The target is a putative pterin-4-alpha-carbinolamine dehydratase from Phycisphaerales.

Target sequence: MSTTPIKLADAQVSARLEEHPEWSRENHALTRTFVFVDFDQAFVFMSKVAEIAKQMNHHPDWQNRYNKLTINLTTHDVDGISELDFEMMQKIDALLDC

Starting nanobody, numbered sequentially along the chain: QVKLEESGGGLVQAGGSLRLSCAASGRTSGFLAVGWFRQTPGKERELVAAIYFVGGIPHYADSVKGRFTISRDNAKSTVYLQMNSLKPEDTAVYYCAAGYNSPDYDYWGPGTQVTVSS

Structure prediction before any mutation:
Amino acid sequence: MSTTPIKLADAQVSARLEEHPEWSRENHALTRTFVFVDFDQAFVFMSKVAEIAKQMNHHPDWQNRYNKLTINLTTHDVDGISELDFEMMQKIDALLDC
Amino acid sequence: QVKLEESGGGLVQAGGSLRLSCAASGRTSGFLAVGWFRQTPGKERELVAAIYFVGGIPHYADSVKGRFTISRDNAKSTVYLQMNSLKPEDTAVYYCAAGYNSPDYDYWGPGTQVTVSS
């Protein structure tokens, strides 16, 4: 079933982010920078995120430099943040559940 | 907010064993590491052991390697420190800590006293 993503209002984004202090809103995207102990851990994590991206058919804008990974989540079809971005954020955070 | 609470400390004779537990409650996701630290009066806290959730490789201070084992039970949001062959110099307050990014630890438990008598 195909549903068109809907751009979330700024207030909706801000309210949702209150429960996720390690993520922020930057330039129409949800953003988090991860600092791993080394490149191996960063790359393993990226591989797990890649599986999420494939399953959702939704892909992050991200960059990696050695042990640092910055993930930006945005929905270009709506020029902003949609529910797809929050769904992906939650799946990414779940990779780090204790 | 997350709460960390240590248990399992106490008095034990040299050569004995203790198992410390660190239970996490509240918001327990998003951390890259959980570690055990110890502190004696007049000294800075020192890292004893850490477990990294990505890759899962534990790290140990040289002074405890081979005697202590860190492990976790994801189903219970609990991290353990098995301390074997305890020595009087292991006497300290032991703290559990969790961190969002290496090498920092953002949240700390109140600590549990471990006393090893000769």

All structures and outcomes here were computed by a predictive model, and none was measured.

The first step was S102T, in the binder's CDR3, where serine made a backbone-to-backbone hydrogen bond with the target's V35 and rested against F36. The mutant was predicted to stick far worse than the starting design. The model could not place it reliably, so there were no new contacts to read. Threonine's branch, right beside the backbone, may have disturbed the pairing with V35.

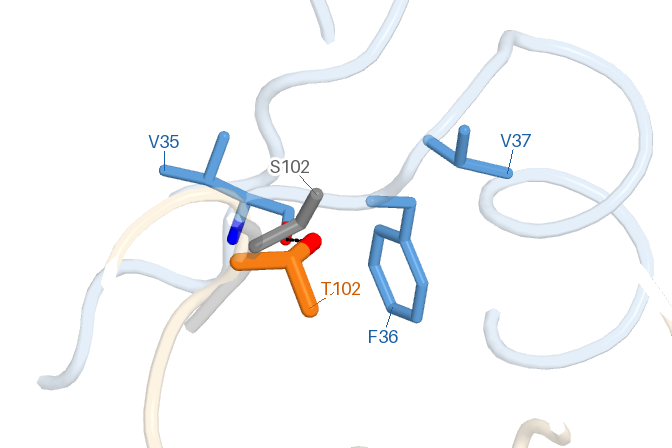
S102T beside the target's V35, F36 and V37, with the old side chain gray, the new one orange and target residues blue. Each close-up shows one of several predicted models, with close polar atoms joined by dashes; the discussion ignores those that don't recur across predictions.

Y100N changed a CDR3 tyrosine that lay against the target's E22. What followed was a drop in predicted binding. Asparagine only grazed the target's R32 and V35, and contacts shifted across CDR1 and CDR2. The smaller side chain probably could not replace the ring's broad surface.

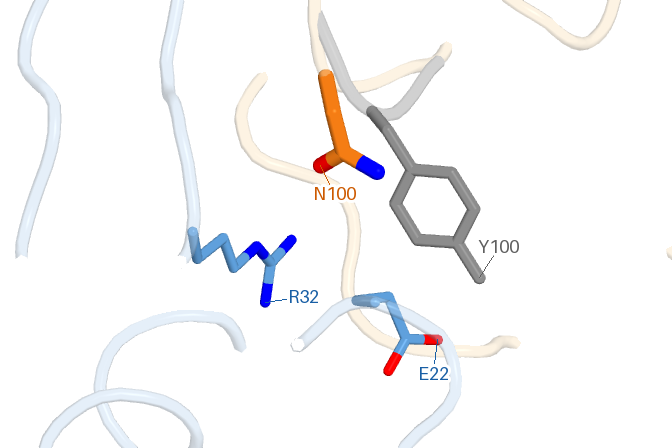
Y100N with the target's E22 and R32.

G30D put aspartate in CDR1, where the glycine backbone hydrogen-bonded to the target's R32 and L96. The mutation strongly disfavored binding in the model, which found no dependable arrangement for the complex. Such a close backbone approach may leave little room for a side chain.

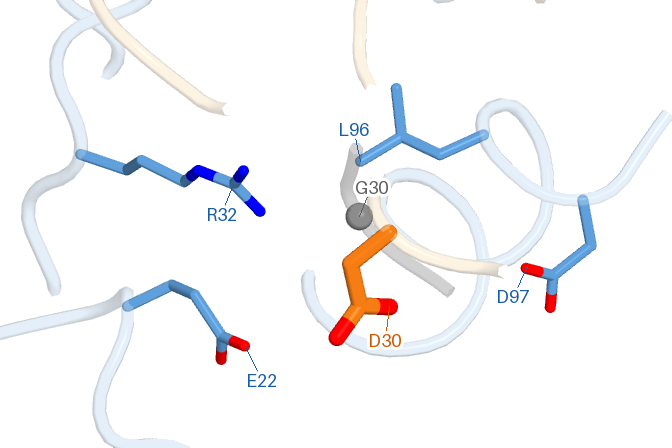
G30D with the target's E22, R32, L96 and D97.

F53L replaced a CDR2 phenylalanine that touched the target's C98. The computed verdict was favorable, and this became the running best. Leucine reached both L96 and C98 on the target, and the binder's F31 also met C98. A smaller, more flexible hydrophobic group seemed to suit the end of the target chain.

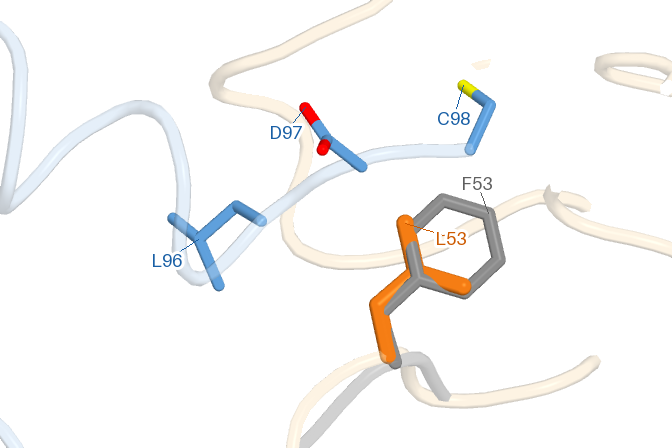
F53L with the target's L96, D97 and C98.

With L53 in place, S29T altered a CDR1 serine that leaned on the target's D97. The model expected binding to rise, and the mutation was kept. Threonine held on to D97 and added the target's D93 and A94, plausibly because its extra methyl group filled space at the end of their helix.

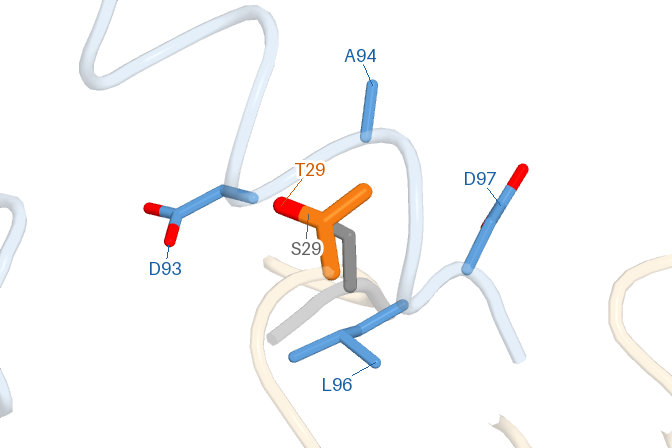
S29T with the target's D93, A94, L96 and D97.

G55N added a side chain at a CDR2 position that had no consistent contact with the target. The result was likely a better binder, so N55 joined L53 and T29 in the running best. Asparagine formed a hydrogen bond with the target's Q41. Two amides can make good partners, and this one apparently outweighed a lost contact between the binder's F31 and the target's C98.

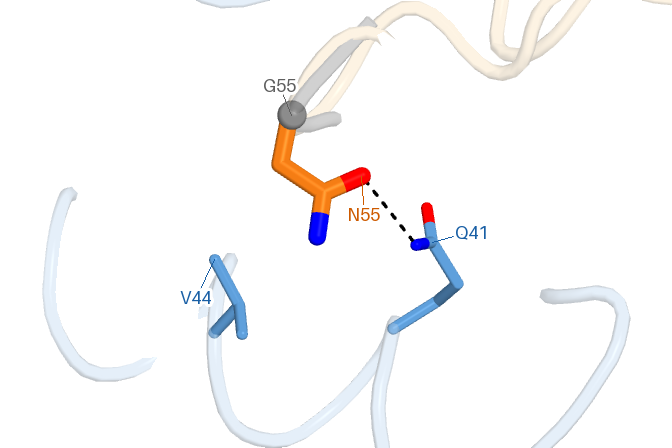
G55N with the target's Q41 and V44.

G30F returned to the CDR1 glycine, whose backbone now bonded to the target's R32, D93 and L96. This binder was predicted to hold on far less well than the running best. Only the R32 bond survived, and the binder's T28 lost its backbone bond to the target's C98. The ring probably pushed the loop away from the target's tail.

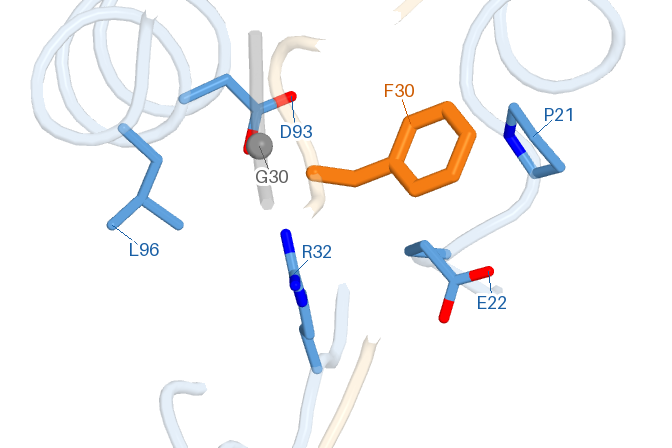
G30F with the target's P21, E22, R32, D93 and L96.

N101W replaced a CDR3 asparagine that hydrogen-bonded to the backbone of the target's T33 and V35 and nestled against F34 and V35. Modelled binding was severely impaired. Tryptophan merely brushed the target's E22 and T33, while the binder's S102 lost both V35 and F36. The bulky ring seemed unable to stand in for a small amide along this strand.

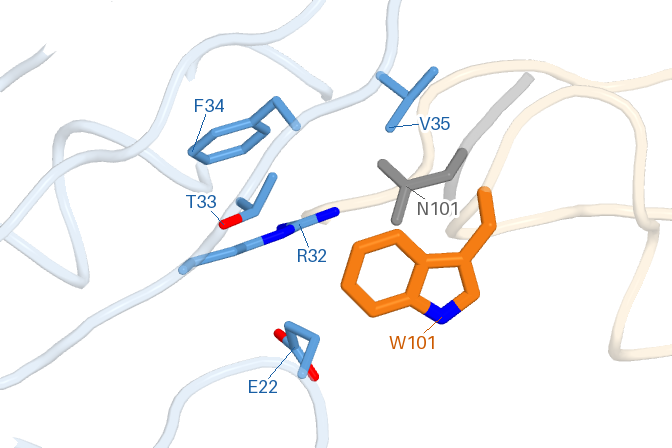
N101W with the target's E22, R32, T33, F34 and V35.

L53F restored the original phenylalanine where leucine touched the target's L96 and C98. Applied to the running best, it weighed heavily against predicted binding. The ring kept both contacts and added D97, but the binder's L32 lost the target's F34, and framework residue N74 lost its bond to the D97 backbone. As before, leucine seemed the better fit, though the contacts only partly explain so large a drop.

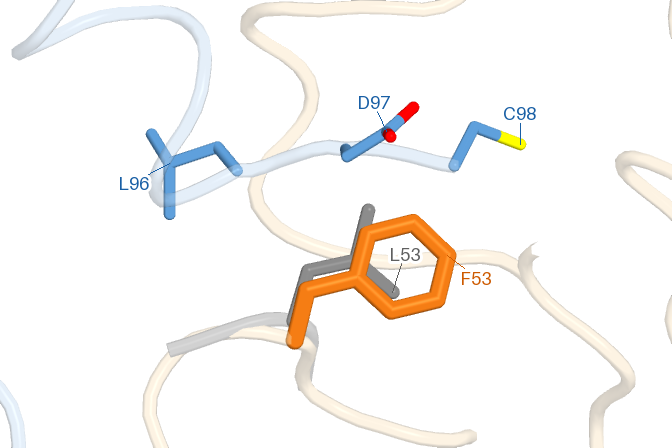
L53F with the target's L96, D97 and C98.

L32Y changed a CDR1 leucine seated among the target's F34, F36 and L96. The predicted verdict was roughly neutral, and leucine stayed. Tyrosine traded that hydrophobic cluster for the target's V37, while the binder's F31 gained contacts with L96 and C98, and Y52 with Q41. Those gains may have offset the losses.

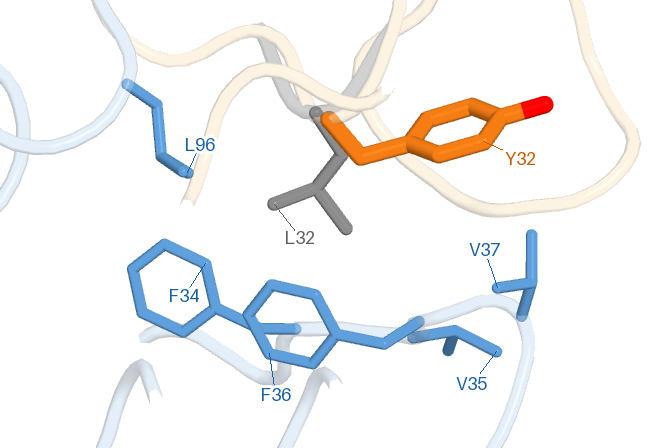
L32Y with the target's F34, V35, F36, V37 and L96.

N101S shortened the asparagine that bonded to the backbone of the target's T33 and V35. The model expected binding to fall. Serine kept its hold on V35 but no longer reached T33 or F34. Together with the tryptophan result, this suggested that asparagine had the size and polar groups to bridge two points on the strand.

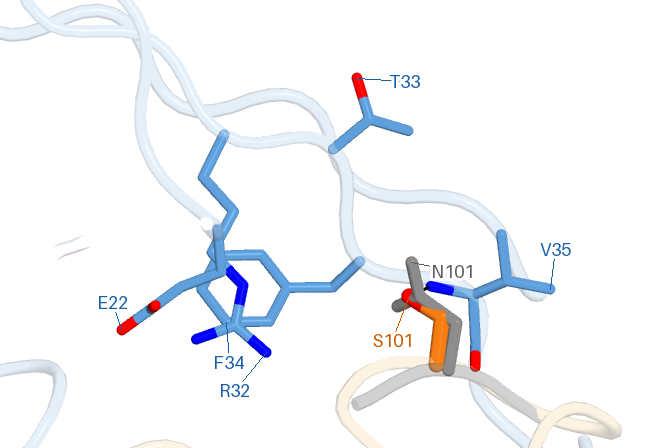
N101S with the target's E22, R32, T33, F34 and V35.

S102F revisited the serine that paired with the target's V35 and touched F36. The mutant was likely on par with the running best and was not adopted. Phenylalanine preserved both contacts and added the target's V37. Bulk alone therefore seemed an unlikely explanation for the threonine result, although that step had used an earlier design.

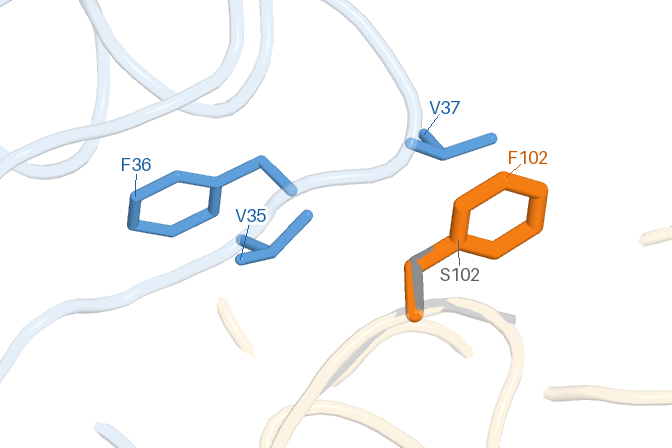
S102F with the target's V35, F36 and V37.

N55Y swapped out the asparagine that hydrogen-bonded to the target's Q41. The binder bearing it was predicted to stick much more weakly. Tyrosine lay against Q41 and V44 without that bond, and the binder's L53 and N74 lost contacts with the target's L96 and D97, respectively. Extra surface apparently could not make up for a well-placed polar group.

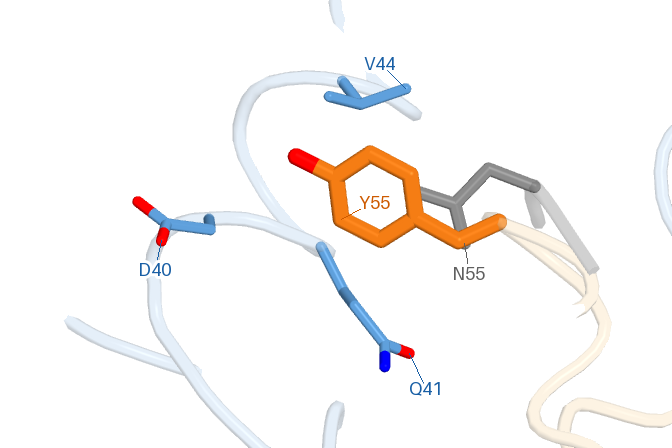
N55Y with the target's D40, Q41 and V44.

R27L replaced a CDR1 arginine that rested on the target's E19 and hydrogen-bonded to its backbone. A steep loss of predicted binding followed. Leucine made no lasting contact, and the binder's N101 let go of the target's T33 and F34. Arginine's reach and positive charge probably suited this acidic edge, and may have helped position the rest of the binder.

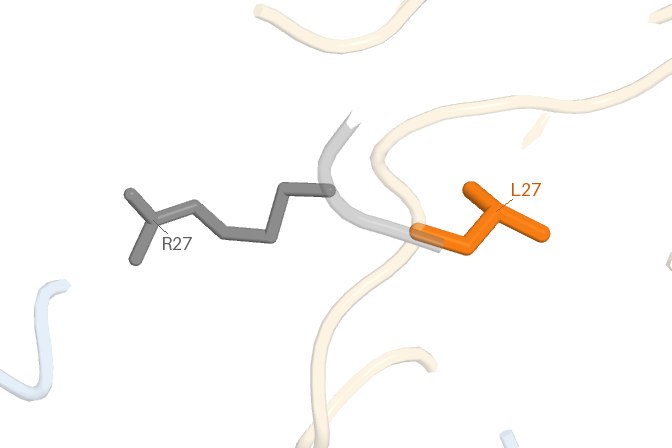
R27L, with the old binder laid onto the new pose and no target residue close enough to draw.

G30A added just a methyl group to the glycine bonded to the target's R32, D93 and L96. In the model, this strongly disfavored binding. Alanine touched the target's E22 and kept the R32 bond, but the bonds to D93 and L96 vanished, as did the one from the binder's T28 to C98. With small, charged and aromatic replacements all faring badly, the loop appeared to need glycine's lack of a side chain or its backbone freedom.

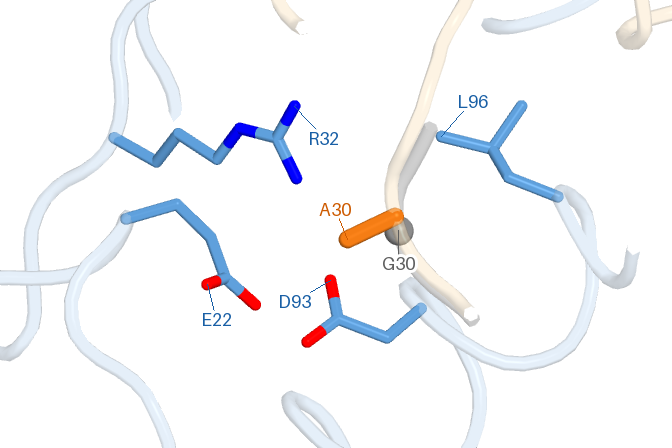
G30A with the target's E22, R32, D93 and L96.

S102R put arginine in place of the serine next to the target's V35 and F36. The computed verdict was unfavorable. Arginine kept both contacts and reached V37, much as phenylalanine had, while the binder's L32 lost the target's F34. Other contacts were gained, so the cause was unclear, though a charge beside this hydrophobic patch may have been costly.

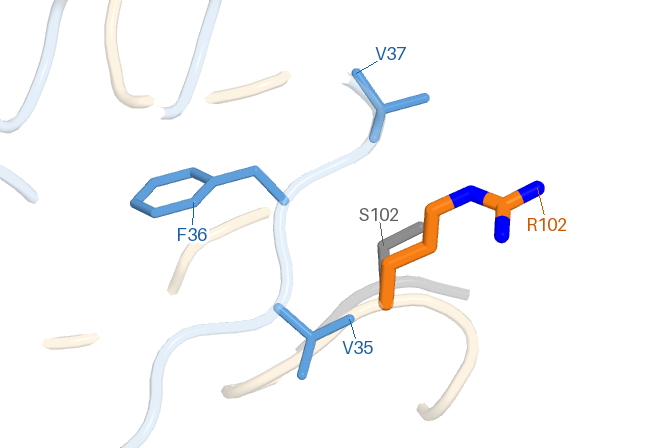
S102R with the target's V35, F36 and V37.

F31L changed a CDR1 phenylalanine that only skimmed the target's L96 and C98. The model expected binding to weaken. Leucine skimmed the same pair, but the binder's L32, L53 and N101 lost contacts with the target's F34, L96 and T33, respectively. The ring may have been supporting the binder's own loops.

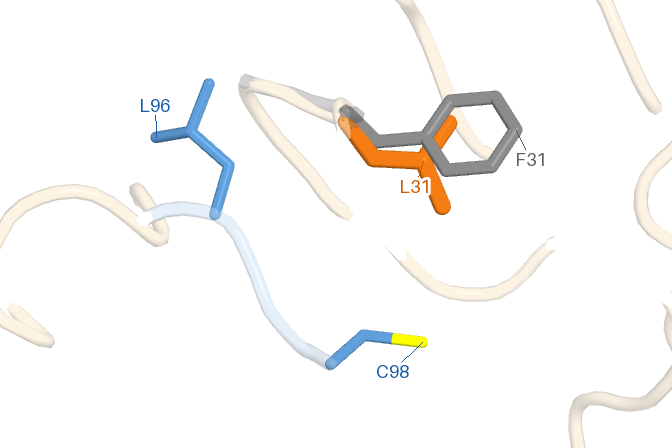
F31L with the target's L96 and C98.

The best design overall carried S29T, F53L and G55N. It was predicted to bind far better than the starting nanobody, with a confidently modelled interface.

Final sequence: QVKLEESGGGLVQAGGSLRLSCAASGRTTGFLAVGWFRQTPGKERELVAAIYLVNGIPHYADSVKGRFTISRDNAKSTVYLQMNSLKPEDTAVYYCAAGYNSPDYDYWGPGTQVTVSS

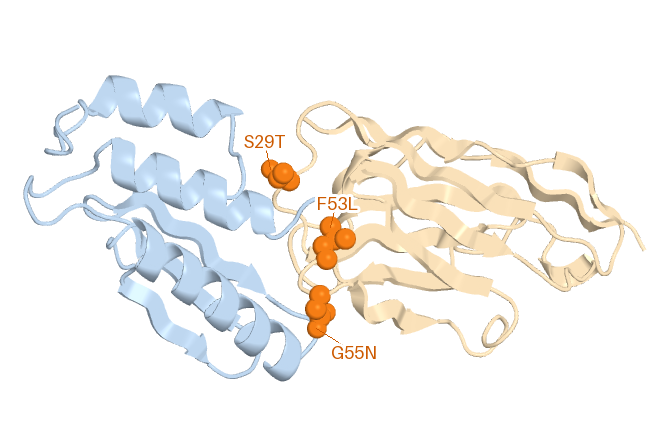
The final complex, with the target pale blue, the binder pale orange and side chains that differ from the start as orange spheres.

The predictions favor a binder that follows the target's backbone closely in two places. Along the target's tail, from D93 to C98, they favor glycine at binder position 30, threonine at 29 and leucine at 53, with hydrogen bonds from T28 and the framework's R72 and N74. Along the target's strand from R32 to V35, they favor asparagine at binder position 101 and an intact backbone pairing at 102, where serine and phenylalanine did about equally well.

Around those anchors, the model prefers binder R27 near the target's E19, Y100 against E22, N55 bonded to Q41, and a ring at position 31. The binder's L32 and V54 cover the target's hydrophobic F34, F36, V44 and F45, although tyrosine was tolerated at 32. The predictions argue against any side chain at 30, bulky rings at 53, 55 or 101, threonine or arginine at 102, and shortening the side chains at 27, 100 or 101.